Q: The target is a TfoX N-terminal domain-containing protein from an unclassified Anaerotruncus.

Target sequence: MASTPDFMQFVEEQLREAGAISHYKMMGDYVVYCDLKVVGAVCGNQFYIKRLPVSEPFFPNATPVAPTGGKDTHFLVENLEDTAFLAQLVRAVCDALPPPKPKKRKEKAT

Starting binder: SEREKYYKYLEEIKKGPNSSAAQFALLEFLEYIRYIGDDEAFDLAREIFKDYKEAVDLIDFVRNR

Backbone model:
């Protein structure tokens, strides 16, 4: 089931206190970035945060899910109104991810 | 070899349905090879998915960010 642009915009607004929030549209769903790191996805007009050791304490009784296939890769974020919670959650995930190494493709293929 | 593993994995993703799941799997691979700095793996991915516009767009997006 597809996600709407209005919902993705709402999610971005709710997450803005965590960092530089952006997204990439993938068919009918979205990848969500914070500070250019993949922190989650919007699928079926729901927001899912990556399952990491740092995000697990935010969801002590939740069953991990796989919104895009695969195997227990995310947690559903049911409360999108509590922006302080969202900022803490997304910031924790973002800070735990390795920074992207800037590596430019060489001009000549080898 | 490592290249054979990449090729096999990318071909499995490509053979799957043209779906969000396939695109998210490709994204996970792309973010990994970006993290380790394996620029030649981007060339491999782009060649394998050359006929799939949304996949090529995703590859270029991750690579050039």

A: All structures and binding effects discussed here are computed, and none is a laboratory measurement.

Q: The first candidate is S20Q, in the binder's second helix, where Ser20 hydrogen-bonds to the target's Asp29. What happens?

A: Predicted binding is about the same. Gln20 keeps that bond and reaches the target's Met27, but the added contact seems worth little. The starting design remains the baseline.

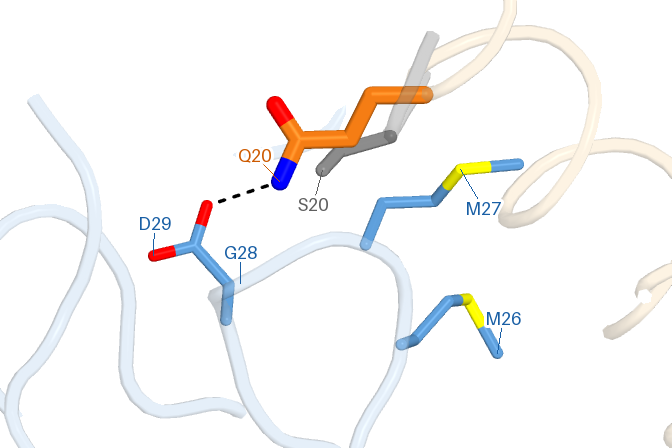
S20Q near the target's Met26, Met27, Gly28 and Asp29, with the old side chain gray, the new one orange and target residues blue. Each close-up shows one of several predicted models, with close polar atoms joined by dashes; the text counts only contacts that most of the models share.

Q: In the same helix, Phe24 rests against the target's Met26, Asp29, Val31, Ala41 and Thr68. What does F24W do?

A: Computed binding goes up, and this becomes the baseline. Trp24 retains those neighbors, adds the target's Tyr30 and hydrogen-bonds to Asp29, although the binder's Arg65 leaves the target's Leu36. The larger indole ring probably fills this mostly hydrophobic site better while offering an NH donor that phenylalanine lacks.

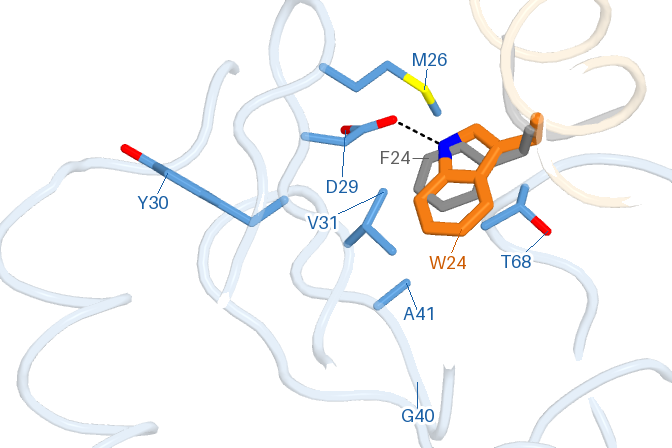
F24W among the target's Met26, Asp29, Tyr30, Val31, Ala41 and Thr68.

Q: What about E2I+E31R? Glu2, at the binder's N-terminus, has no stable target contact. Glu31, in helix 2, hydrogen-bonds to the target's Tyr33 and touches Val38.

A: This is expected to be a much weaker binder, and it is dropped. No reliable bound arrangement emerges, so the new contacts are unknown. Reversing an interface charge near the target's lysines is the likelier cause, but neither substitution is tested alone.

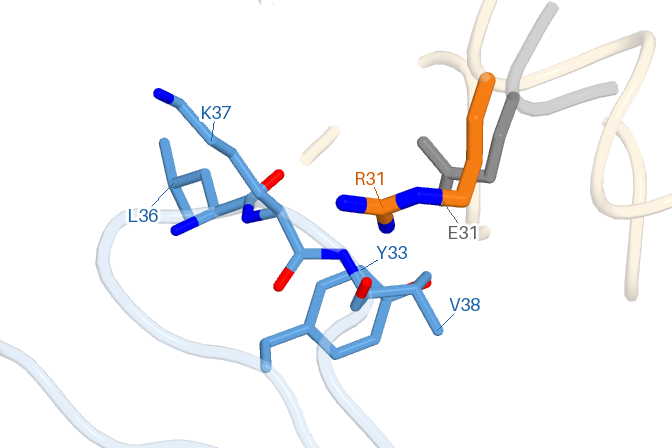
E31R overlaid on the earlier design's pose, near the target's Tyr33, Leu36, Lys37 and Val38.

Q: Next is S19L+W24H. The binder's loop residue Ser19 grazes the target's Met27, while Trp24 occupies the site around Met26, Val31 and Ala41.

A: Predicted binding is weaker, so the baseline stands. Leu19 packs against Met27, and His24 keeps Met26, Thr68 and the bond to Asp29 but loses Tyr30, Val31 and Ala41. The binder shifts: its Glu28, Tyr35 and Glu54 pick up the target's Lys50, Lys101 and Met27, respectively, and its Arg34 leaves Pro100. The smaller ring may underfill the site, though Leu19 could also contribute.

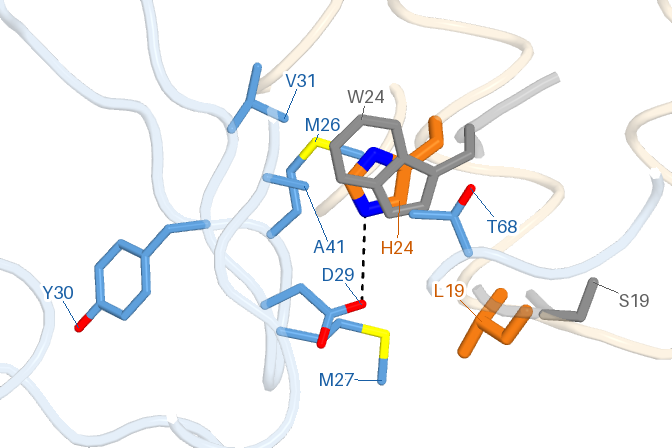
S19L+W24H with the target's Met26, Met27, Asp29, Tyr30, Val31, Ala41 and Thr68.

Q: How does L27K+E40R fare? Leu27, in helix 2, sits against the target's Val31, and Glu40, in helix 3, has no lasting target contact.

A: Computed binding drops sharply, and the pair is discarded. The binder has no dependable placement. Both substitutions add positive charge, and a lysine may be poorly accommodated beside Val31, but their effects cannot be separated.

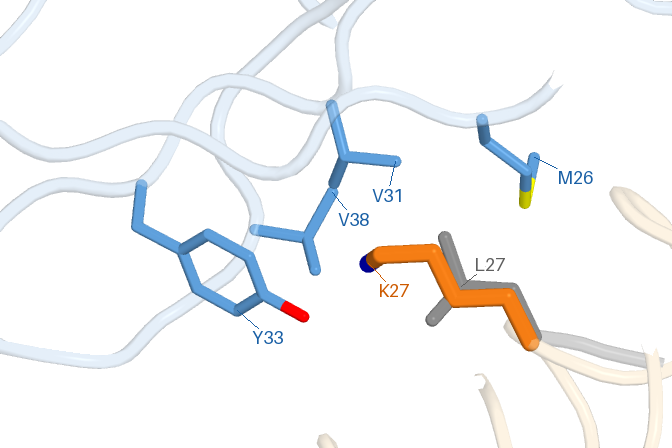
L27K superimposed on the earlier design's pose, near the target's Met26, Val31, Tyr33 and Val38.

Q: D57N+F61E changes helix 4, where Asp57 brushes the target's Tyr24 and Phe61 packs against Tyr24 and Tyr33. What is the result?

A: Predicted binding hardly changes, and the baseline stays. Asn57 remains marginal, while Glu61 keeps Tyr24 and loses Tyr33. The binder's Arg65 regains the target's Leu36, which might compensate. An aromatic ring at 61 appears dispensable in this combination.

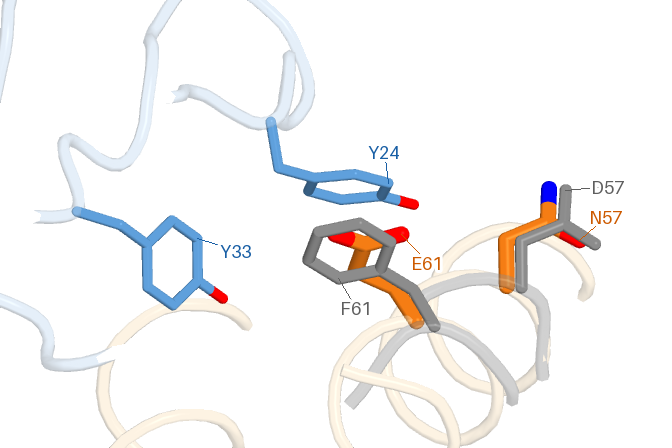
D57N+F61E beside the target's Tyr24 and Tyr33.

Q: And F61H alone, replacing the binder's phenyl ring against those same tyrosines?

A: It is expected to bind about as well as the baseline and is not adopted. His61 touches both tyrosines and hydrogen-bonds to Tyr33, and the binder's Arg65 again meets Leu36. The new bond may only repay the cost of shielding a polar ring from water.

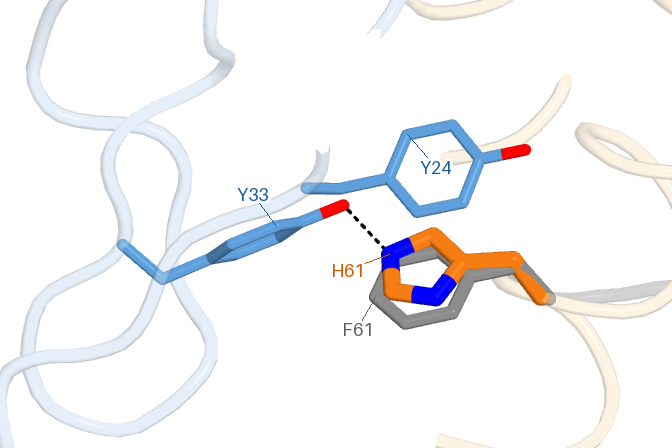
F61H with the target's Tyr24 and Tyr33.

Q: D57K reverses the charge of the binder's Asp57, which just skims the target's Tyr24. Does that matter?

A: Computed binding stays level, so Asp57 remains. Lys57 skims Tyr24 too, suggesting that this position is too peripheral for its charge to count.

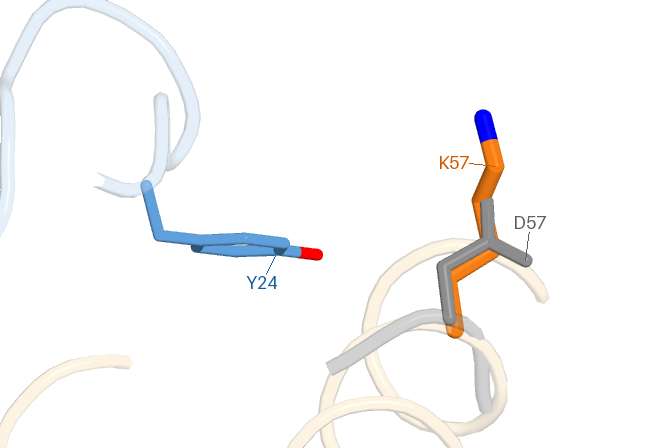
D57K near the target's Tyr24.

Q: Asn64, at the end of helix 4, has no consistent target partner. What comes of N64D?

A: Predicted binding is essentially unchanged, as is the baseline. Asp64 comes into faint contact with the target's Lys103. The charges are complementary, but the encounter is probably too loose to help.

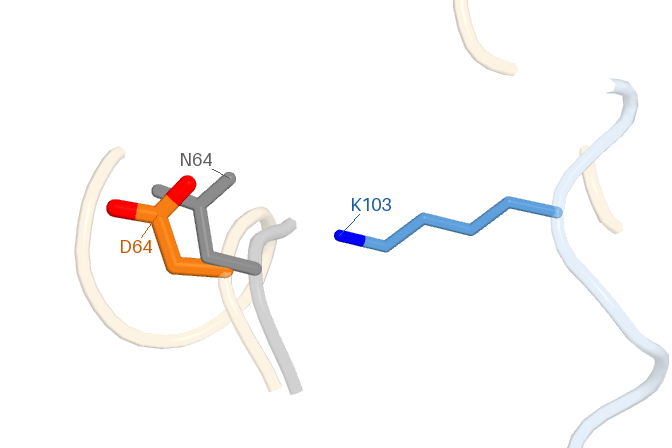
N64D near the target's Lys103.

Q: What if the binder's Phe61, against the target's Tyr24 and Tyr33, takes the substitution F61L?

A: Computed binding goes down, and Phe61 stays. Leu61 holds Tyr24 but loses Tyr33. However, Glu61 also loses Tyr33 without a net penalty in its paired candidate, so that contact does not fully explain the result.

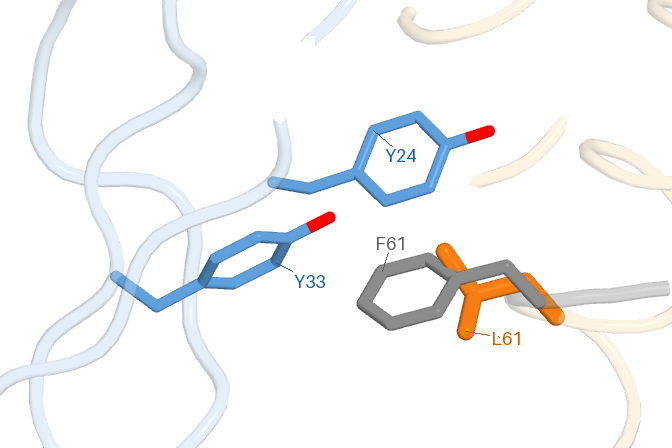
F61L beside the target's Tyr24 and Tyr33.

Q: In the baseline, the binder's C-terminal Arg65 hydrogen-bonds to the target's Ser22. How does R65L compare?

A: It is expected to be a stronger binder, and it joins F24W in the baseline. Leu65 gives up Ser22, packs against the target's Tyr33 and forms a backbone hydrogen bond with Lys103. A shorter, uncharged side chain may settle more readily on the tyrosine, and shedding a positive charge may suit the target's lysine-rich tail.

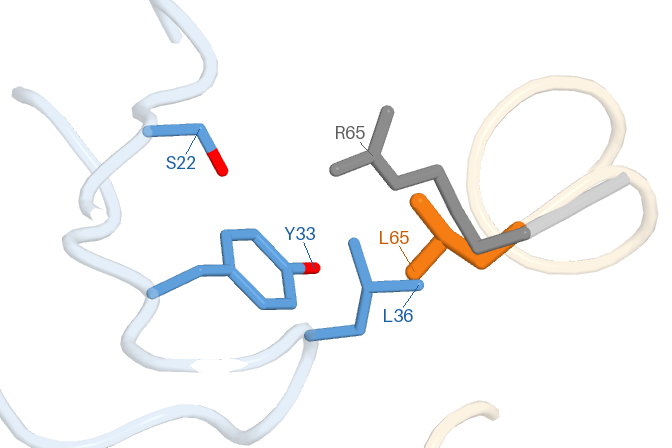
R65L with the target's Ser22, Tyr33 and Leu36.

Q: S19T adds a methyl group to the binder's Ser19, which lightly touches the target's Met27. Is there any effect?

A: Predicted binding is much the same, and serine is retained. Thr19 touches Met27 just as lightly, so the methyl apparently finds little to pack against.

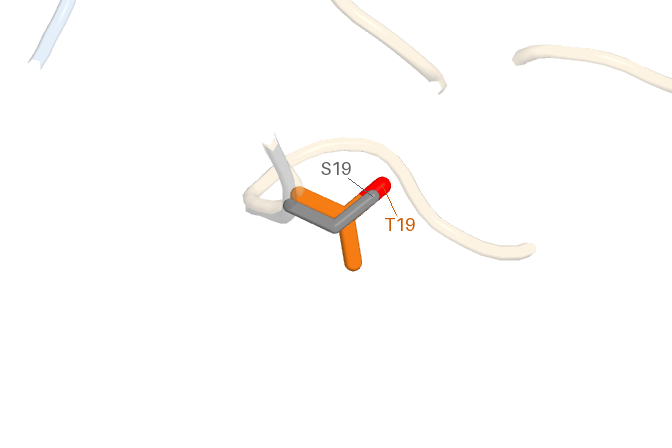
S19T, with no target residue close enough to be drawn.

Q: The binder's Leu65 lies on the target's Tyr33 and has that backbone bond with Lys103. What follows from L65Q?

A: Computed binding holds steady, and Leu65 stays. Gln65 loses the Lys103 bond but both packs against Tyr33 and hydrogen-bonds to it. This suggests that a neutral side chain reaching Tyr33 matters more than a strictly hydrophobic one.

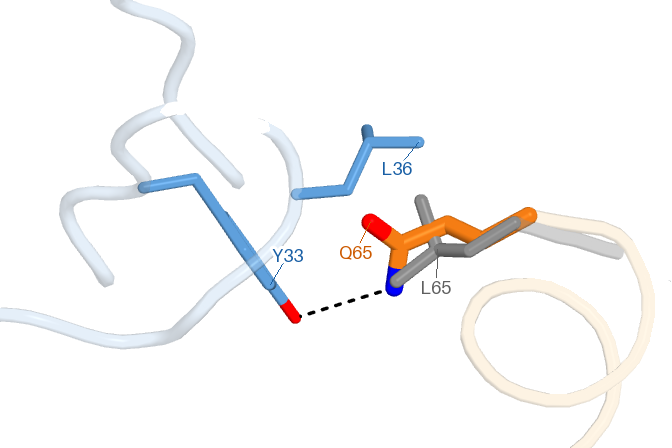
L65Q near the target's Tyr33 and Leu36.

Q: Now L58I+F61W, in helix 4. Leu58 packs against the target's Tyr24 and Met26 and makes a backbone hydrogen bond to Tyr24, while Phe61 touches Tyr24 and Tyr33.

A: The candidate is expected to be a weaker binder and is set aside. Ile58 keeps only Met26. Trp61 touches both tyrosines and hydrogen-bonds to Tyr33, while the binder's Glu31 loses its own bond to Tyr33. Isoleucine's branching close to the backbone or tryptophan's bulk could disturb the fit around Tyr24, but neither is isolated.

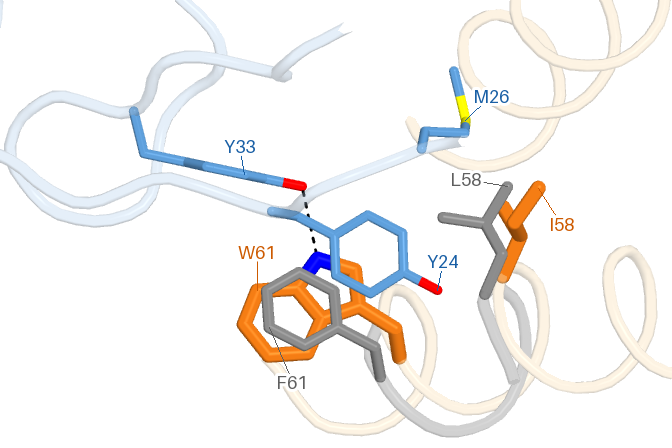
L58I+F61W with the target's Tyr24, Met26 and Tyr33.

Q: In helix 2, Gln23 lies against the target's Met26 and Met27, and Leu27 against Val31. What does Q23M+L27E give?

A: Predicted binding is stronger, and both substitutions enter the baseline. Met23 contacts the same methionines, and Glu27 touches Met26 as well as Val31, although the binder's Glu31 loses its bond to Tyr33. Methionine plausibly suits these nonpolar neighbors better than glutamine, and glutamate can pack through its methylene groups while adding negative charge. Either substitution, or both, could be responsible.

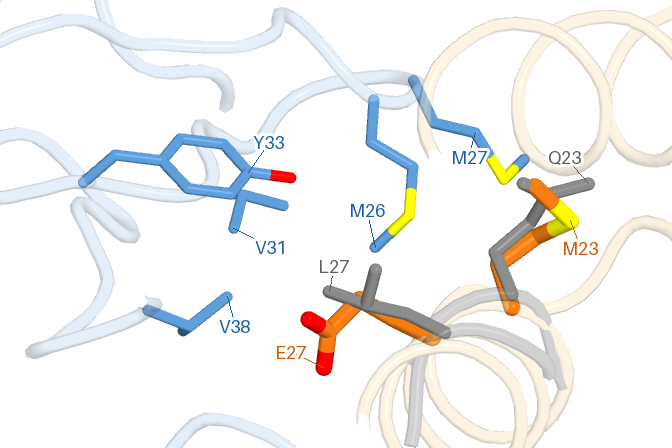
Q23M+L27E with the target's Met26, Met27, Val31, Tyr33 and Val38.

Q: S19A removes the hydroxyl from the binder's Ser19, on the fringe of the target's Met27. What changes?

A: Computed binding is about even with the baseline, which is kept. Ala19 still grazes Met27. The binder's Trp24 loses Tyr30 and Asp29, including the hydrogen bond, so those contacts may matter less than the rest of its packing.

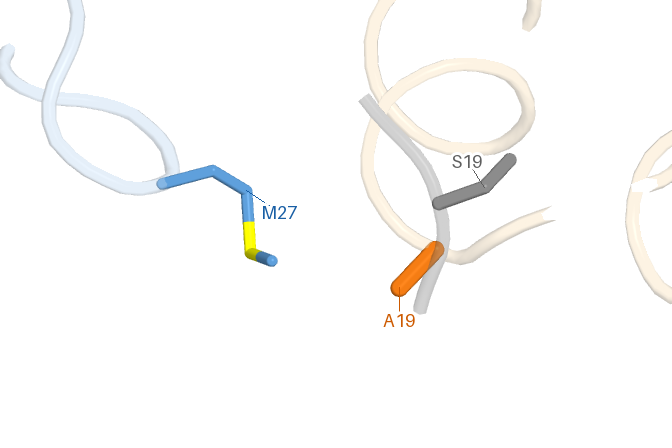
S19A near the target's Met27.

Q: Ala21, in helix 2, makes no regular contact with the target. How does A21E turn out?

A: Predicted binding is far weaker, so Ala21 stays. Glu21 brushes the target's Thr68, Gly69 and Gly70. Meanwhile the binder's Trp24 loses Asp29, and its Leu58 loses the backbone bond to Tyr24. A longer, charged side chain beside that target loop probably nudges the binder out of position.

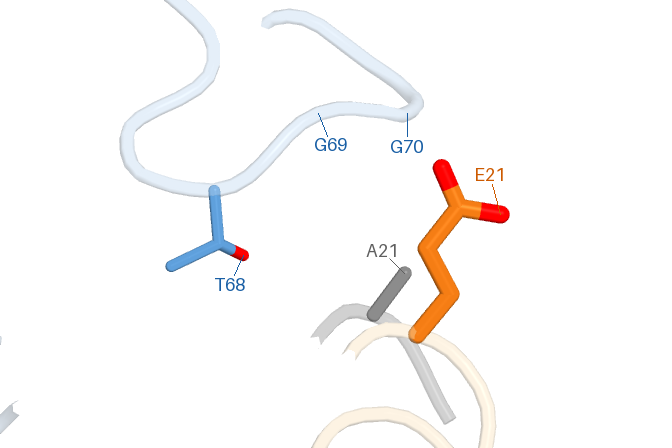
A21E beside the target's Thr68, Gly69 and Gly70.

Q: Tyr32, further along helix 2, also lacks a stable target contact. What about Y32E?

A: Computed binding falls, and the substitution is rejected. Glu32 has no stable target partner either, so the interface contacts offer no explanation. The tyrosine might support the binder's own fold.

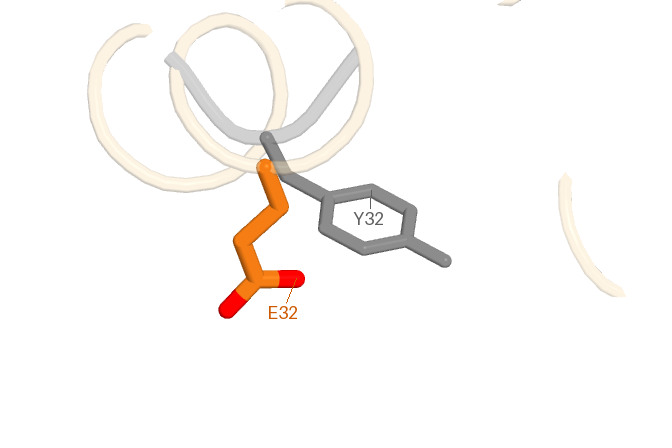
Y32E, with no target residue near enough to be shown.

Q: What does F61H do on the present baseline, where the binder's Phe61 still meets the target's Tyr24 and Tyr33?

A: Predicted binding is again about the same, and Phe61 remains. His61 packs against both tyrosines and hydrogen-bonds to Tyr33, apparently an even trade for the more hydrophobic ring.

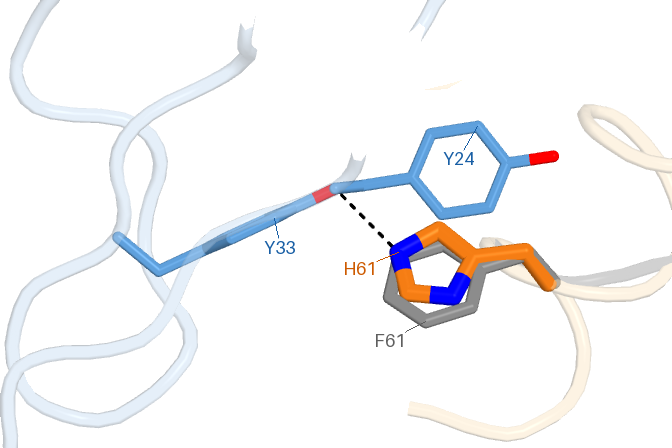
F61H against the target's Tyr24 and Tyr33.

Q: Which design is best overall?

A: The one carrying Q23M+F24W+L27E+R65L. It is expected to be a much stronger binder than the starting design, and its interface is modelled with confidence.

Final binder: SEREKYYKYLEEIKKGPNSSAAMWALEEFLEYIRYIGDDEAFDLAREIFKDYKEAVDLIDFVRNL

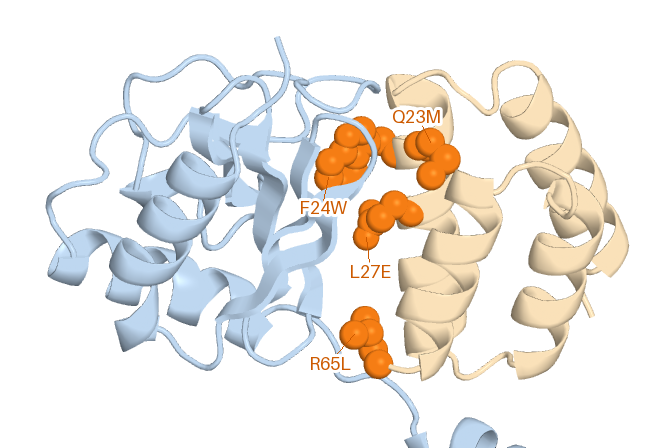
The whole final complex, with the target pale blue, the binder pale orange and side chains that differ from the start as orange spheres.

Q: What does this target want from a binder?

A: The predictions favor a large aromatic side chain at binder position 24, with tryptophan covering the target's Met26, Val31, Ala41 and Thr68. Beside it, they favor Met23 and Glu27 as a pair, packed around the target's Met26, Met27 and Val31. Further along helix 2 in the final model, Glu31 touches Val38 and forms a salt bridge with Lys50, Arg34 bonds to the backbone of Leu36 and touches Pro100, and Tyr35 packs on Pro98 and shares a backbone bond with Lys101.

The binder's C-terminal end covers the target's Tyr24 and Tyr33. Here the predictions favor keeping Leu58, with phenylalanine or histidine at 61 and a neutral residue such as leucine or glutamine at 65. The substitutions tried at the binder's edge positions 19, 20, 57 and 64 bring no evident gain.

The predictions argue against leucine at binder position 61 and glutamate at 21 or 32, even though the original Ala21 and Tyr32 have no stable target contacts. With less certainty, because each comes with a second substitution, they also disfavor a smaller ring at 24, a positive charge at 27 or 31, and isoleucine at 58 together with tryptophan at 61.